# Designing a nanobody against SdhE

The surface covered by this nanobody (VHH) was mostly helical, with a short loop and the acidic C-terminal tail adjoining it. It belonged to the FAD assembly factor SdhE from a Deltaproteobacteria bacterium.

Target sequence: MDEERDIIIKKIRFHASKRSSLELELVLNRFLDRCLESFDCDELLSVEKLLSVDDLELSKAIFRKKSPPVEMEHGLWQRILDSIYEDE

Starting nanobody: QVQLVESGGGLVQAGGSLTLSCVASGRSISGASMGWFRQAPGKEREFVAAITARRGSTNYADSVKGRFTISRDDAKNTVYLQMNSLKPEETAVYYCAAGVFLSRSSSSSDYFYWGQGTQVTVSS

Here is the predicted structure of the unmutated complex.
């Protein structure tokens, strides 16, 4: 589990870093720094799937606070948005 | 990736003025909050000033309010720090940083990209 978890986390960090939009990359890093260590394996897989979404669709979902662009566990999307916006 | 390069540091007499520049390359900074931090020898890195992307709201450390002004020119992908009435205790390496939109954050942990720094030395 720890090795498998570490592999998934590295993939998530890699995909977050490969955004063409600096604003998107920065908010994703903020979310990951705040939440990533708290996620269980199912949640990590959902985050990995989320990060496969292209910049346009992901930016719309985050910056316009729309529905998640992929299916995910109940409440997970709101936790992601809260982690980005909580101190704003 | 974005690269941040500070310039404009140097030696200045107490009471003098200096303008630091931070030029970003690789990507536009128009969507990012930008900040200046400094680190004196033997001390922890400390917050100096921050400016937000969208509204241009600023935040300053109490020790520099009224003397320092942060500004940005998104067309030039550049952030500035105008430093007036400099004091010897402001001798430090000054760092430019980019982070998420945070109107009141003074925490270095909210900034993900950092420059290599420029030395400012204020002589008495």

All structures and binding effects were computed, not measured. Numbering runs sequentially along each chain, not by an antibody scheme. Each trial made replacements in the nanobody and was compared with the parent, the best design up to that point.

## Trial 1: V100Y/F101Q

V100Y/F101Q altered CDR3 of the starting design, which had no reliable placement on the target and thus no assignable contacts. The pair was predicted to weaken binding. The variant could not be placed either, leaving the cause unclear.

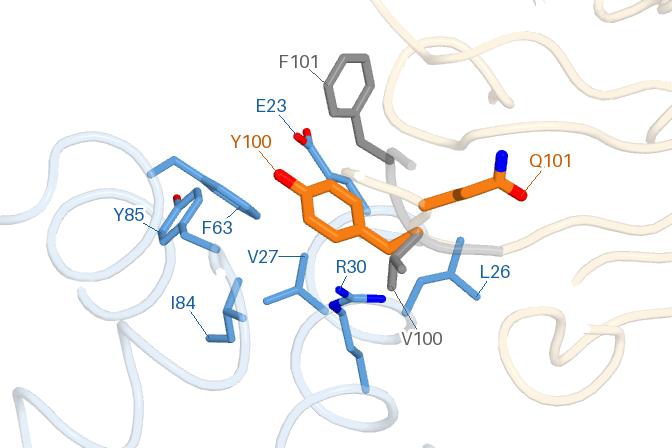
V100Y/F101Q near target L26, V27 and F63, with old side chains gray, new ones orange and target residues blue. Only one of the repeated predictions is pictured each time, with dashes for its possible hydrogen bonds; the discussion ignores those that don't recur across predictions.

## Trial 2: F112R

F112R exchanged an aromatic CDR3 residue, its contacts unknown, for a cationic one. Predicted affinity increased, and the variant became the parent. A defined complex emerged, with R112 lying against target L26 and N29 and hydrogen bonding to N29. Arginine probably suited this mixed surface by combining an aliphatic stem with a polar tip.

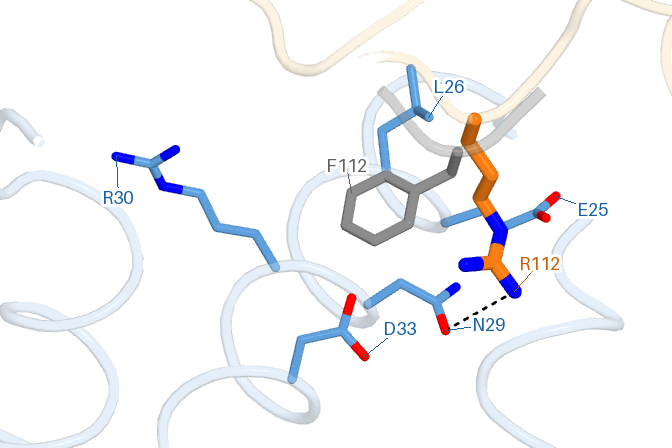
F112R beside target L26, N29 and D33.

## Trial 3: V100A/F101G

V100A/F101G shrank two CDR3 residues: V100 had touched target L26 and R30, and F101 target V27, F63 and Y85. The change was predicted to be neutral and was not kept. A100 met target L26, V27 and R30, while G101 made no lasting contact. The contacts did not explain why losing the ring cost so little.

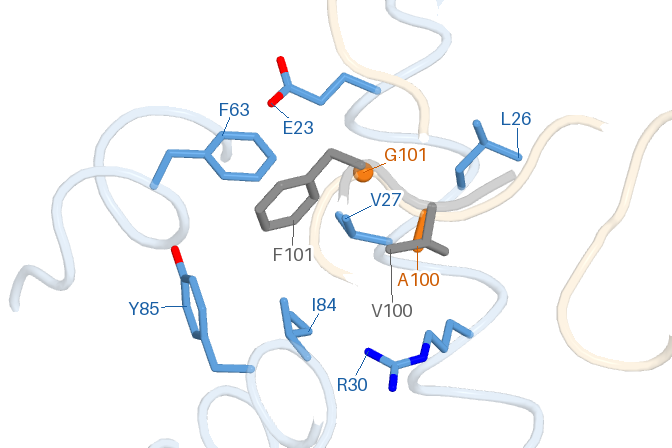
V100A/F101G near target L26, V27, F63 and Y85.

## Trial 4: R27P/S28R

R27P/S28R changed CDR1. R27 had hydrogen bonded to the target's R19 backbone, touched S20 and L22, and formed a salt bridge with E25; S28 had grazed L22. Predicted affinity was essentially unchanged, so the parent stayed. P27 rested on target S20, S21 and L22, and R28 made backbone-to-backbone hydrogen bonds with S20 and L22, perhaps offsetting the lost salt bridge.

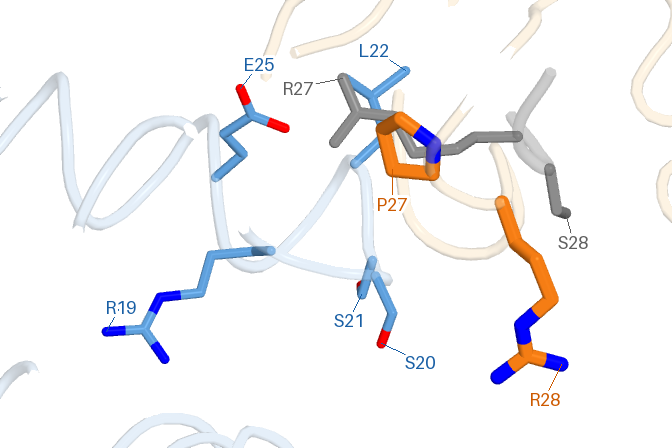
R27P/S28R beside target S20, L22 and E25.

## Trial 5: R27S/G99W

R27S/G99W removed that same arginine and enlarged a CDR3 glycine that had brushed target L26. The pair was predicted to be strongly deleterious, and no reliable complex remained. Since R27 had been dispensable in trial 4, crowding by tryptophan was a plausible but untested cause.

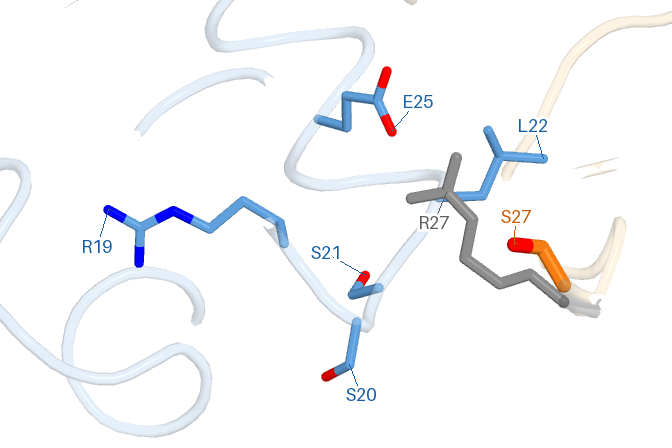
R27S overlaid on the parent's pose, near target R19, L22 and E25.

## Trial 6: F101M

F101M put a flexible chain in place of the ring touching target V27, F63 and Y85. Predicted affinity decreased, and the binder's placement became uncertain. Methionine may have fitted the patch poorly, although the tolerance of glycine alongside V100A argued against a simple need for a ring.

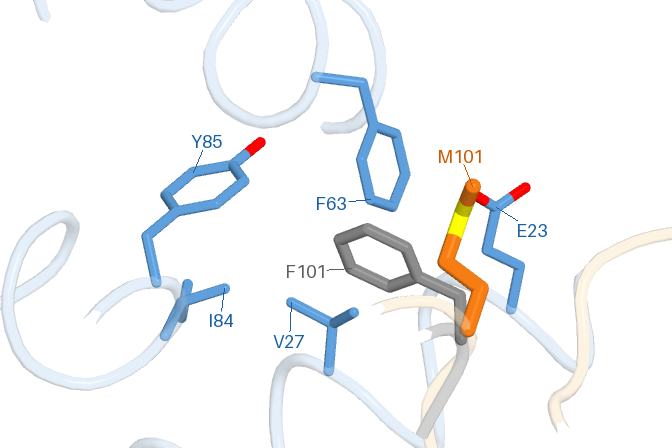
F101M near target V27, F63 and Y85.

## Trial 7: G31N/R54K

G31N/R54K changed two neighbors of target E23: G31 in CDR1 had skimmed it, and R54 in CDR2 had formed a salt bridge with it. Together they were predicted to weaken binding greatly. No dependable pose remained. Lysine preserved the charge, so suspicion fell tentatively on the side chain added at 31.

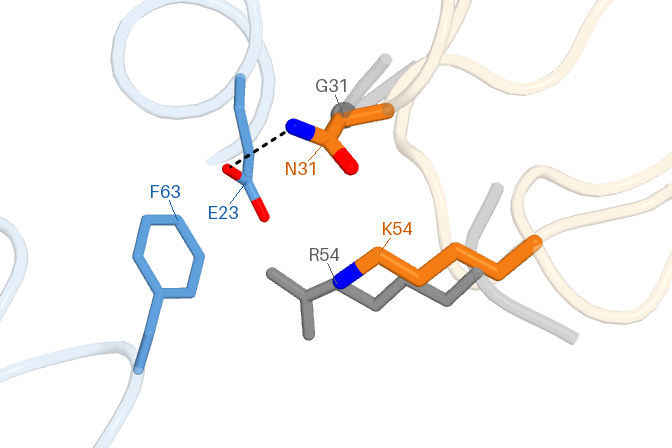
G31N/R54K near target E23 and F63.

## Trial 8: S28D/L102F

S28D/L102F replaced residues with marginal contacts, S28 to target L22 and L102, in CDR3, to target Y85. Predicted affinity rose sharply, giving a new parent. D28 still only grazed L22, but F102 settled against target R30, Y85 and E88, and binder V100 gained target V27. The broad ring seemed the likelier contributor, though neither replacement was tested alone.

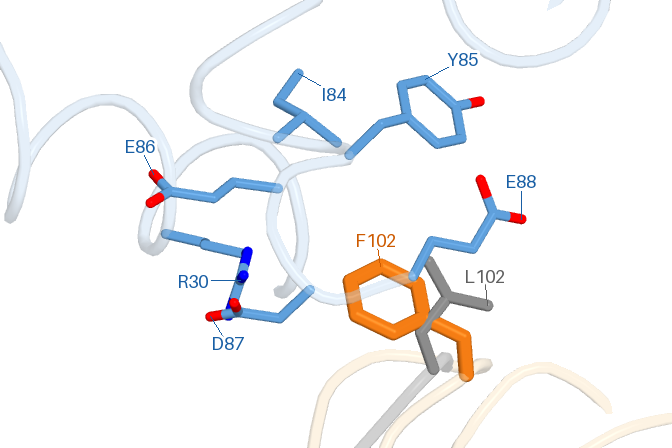
L102F beside target R30, Y85 and E88.

## Trial 9: F102E/R112W

F102E/R112W replaced the ring contacting target R30, Y85 and E88 and the arginine contacting target L26 and N29. The combination was predicted to be highly deleterious. The model could no longer position the binder. Glutamate may have been repelled by the acidic tail, while tryptophan lacked arginine's flexible, charged reach.

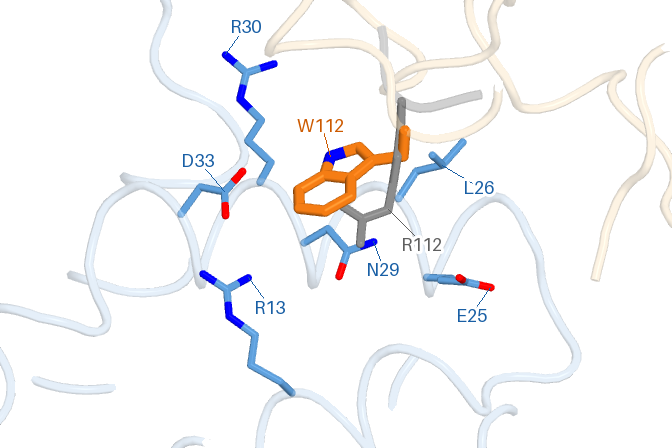
R112W near target L26, N29 and D33.

## Trial 10: R54S/F101W

R54S/F101W altered the salt bridge partner of target E23 and the ring against target V27, F63 and Y85. Predicted affinity fell steeply. S54 had no persistent contact, and W101 only skimmed target E23, V27, Y85 and E88. Serine was probably too short to reach, and tryptophan perhaps too large to seat.

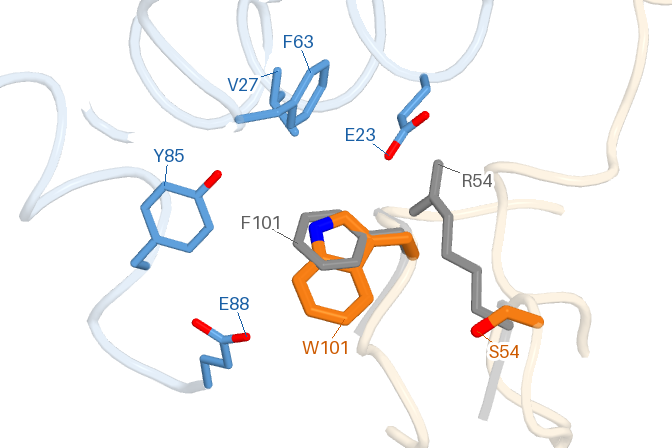
R54S/F101W near target E23, V27, F63 and Y85.

## Trial 11: R27F/G31D

In R27F/G31D, the original arginine had engaged target R19, L22 and E25, and the glycine had lain beside target E23. The replacements were predicted to weaken binding severely. Placement became unreliable, possibly because a positive charge left and a negative one arrived near the target's glutamates.

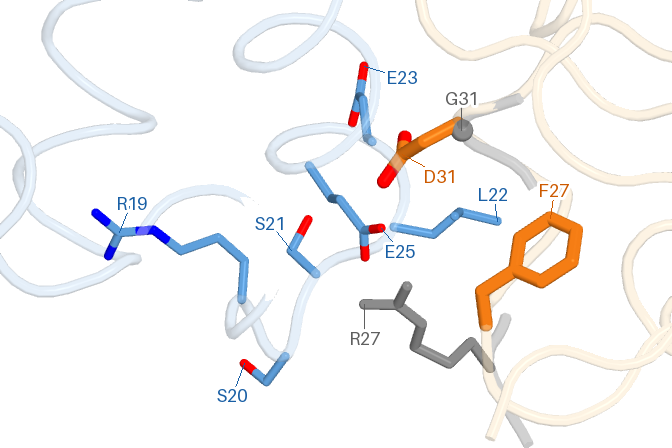
R27F/G31D overlaid on the parent's pose, near target L22, E23 and E25.

## Trial 12: R27I/F101V

R27I/F101V put branched aliphatic residues where arginine had bridged to target E25 and phenylalanine had met target V27, F63 and Y85. A large decrease in affinity was predicted. Without a trustworthy complex, the two effects could not be separated.

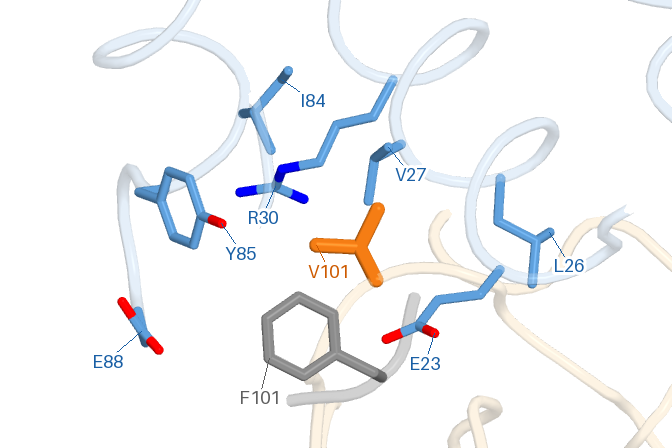
F101V overlaid on the parent's pose, near target V27 and Y85.

## Trial 13: I29L/F102L

I29L/F102L changed a CDR1 residue in slight contact with target L22 and restored leucine where the ring had met target R30, Y85 and E88. This was predicted to be strongly deleterious, and the pose became uncertain. The loss despite retaining D28 supported a role for F102, although I29L could also have disturbed CDR1.

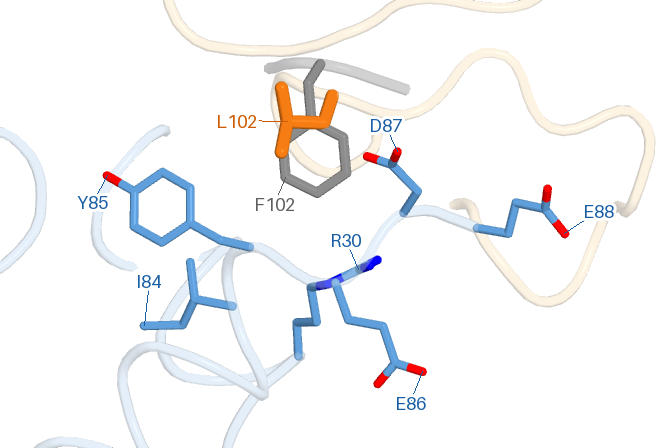
F102L near target R30, Y85 and E88.

## Trial 14: R27K/R54Y

R27K/R54Y replaced the arginines paired with target E25 and E23, respectively. The pair was predicted to be neutral and was not adopted. K27 reproduced arginine's contacts with target R19, L22 and E25, while Y54 leaned on E23 and hydrogen bonded to it. Binder A32 also gained target L22. Position 54 apparently could manage without a charge.

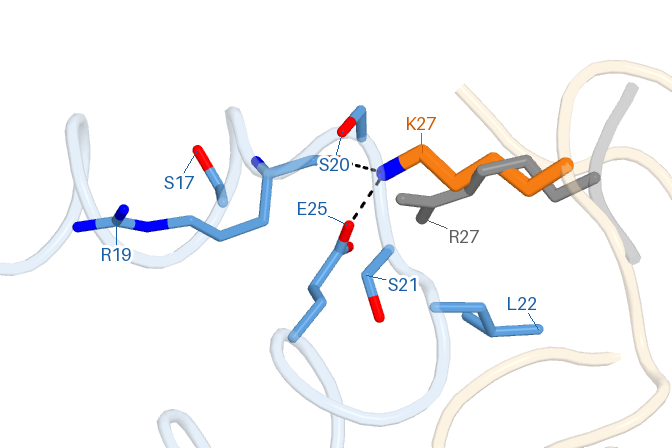
R27K beside target R19, L22 and E25.

## Trial 15: R27N/R55D

R27N/R55D replaced the arginine engaging target R19, L22 and E25 and a CDR2 arginine without stable target contacts. The change was predicted to strengthen binding and was carried forward. N27 touched target L22 and hydrogen bonded to the S20 backbone, while D55 remained unengaged. Binder Q1 gained a backbone hydrogen bond to target E25, A32 met L22, and R54 met E88. The gain may have reflected this broader resettling rather than either residue alone.

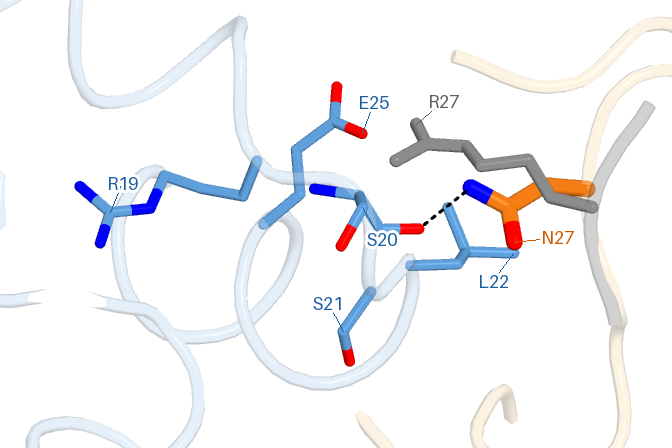
R27N beside target S20, L22 and E25.

## Trial 16: G31A/Y113D

G31A/Y113D changed the glycine beside target E23 and a CDR3 tyrosine that had covered target L22, E25 and L26 and hydrogen bonded to E25. Predicted affinity dropped greatly, and no credible pose remained. Aspartate probably both uncovered the leucines and repelled E25, though G31A may have contributed.

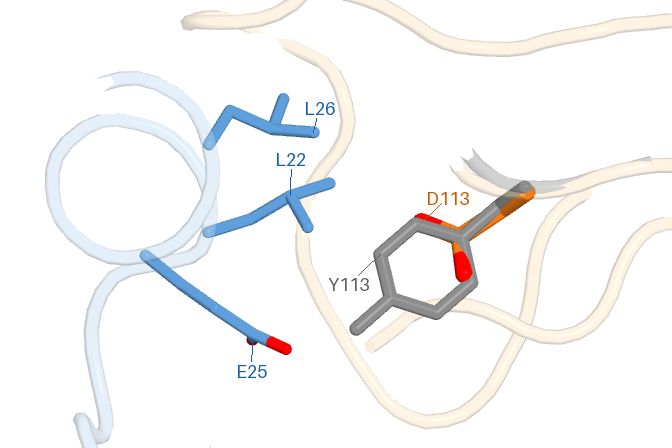
Y113D overlaid on the parent's pose, near target L22, E25 and L26.

## Trial 17: D28S/G31A

D28S/G31A changed residues lightly touching target L22 and E23, respectively. The pair was predicted to be deleterious. S28 still grazed L22 and A31 pressed against E23, but binder A32 lost L22 and R112 lost a salt bridge with target D33. The added methyl may have nudged the binder aside, although D28S could not be excluded.

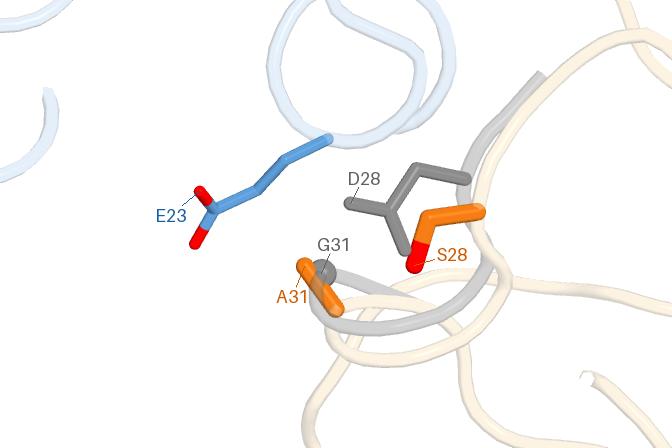
D28S/G31A near target E23.

## What the target wants from a binder

The best design came from trial 15 and carried R27N/S28D/R55D/L102F/F112R. It was predicted to bind far more strongly than the start, with moderate confidence in its interface.

Final nanobody: QVQLVESGGGLVQAGGSLTLSCVASGNDISGASMGWFRQAPGKEREFVAAITARDGSTNYADSVKGRFTISRDDAKNTVYLQMNSLKPEETAVYYCAAGVFFSRSSSSSDYRYWGQGTQVTVSS

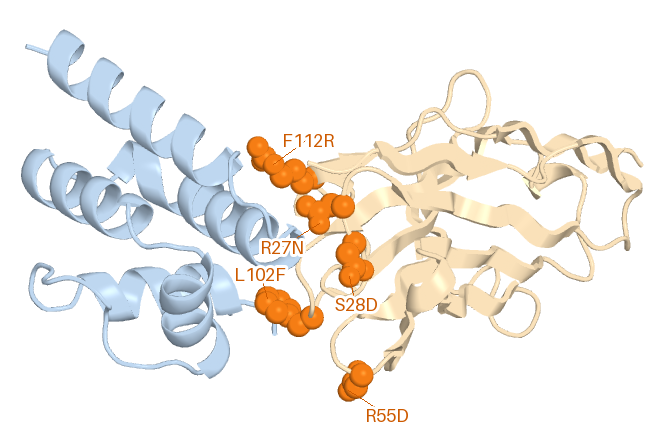
The final complex, with the target pale blue, the binder pale orange and side chains differing from the start as orange spheres.

The predictions favored an interface carried mainly by CDR3. Binder V100 and F101 covered the target's nonpolar patch of L26, V27, F63 and Y85, and F102 extended across R30, I84, Y85 and E88. Arginine at 112 offered both packing and polar bonds, to target N29 and D33, while tyrosine at 113 did likewise at target L22, E25 and L26.

At the edges, the predictions favored asparagine at 27 (tested with R55D) against the target's S20 backbone, glycine at 31, and a long hydrogen bond donor at 54, where arginine finally paired with target E88 rather than E23.

They disfavored methionine at 101 and, less certainly because these came in pairs, glutamine, valine or tryptophan there, bulk at 99, any tested side chain at 31, loss of the ring at 102, an aromatic residue at 112, and acidic residues facing the target's glutamates from 31, 102 or 113.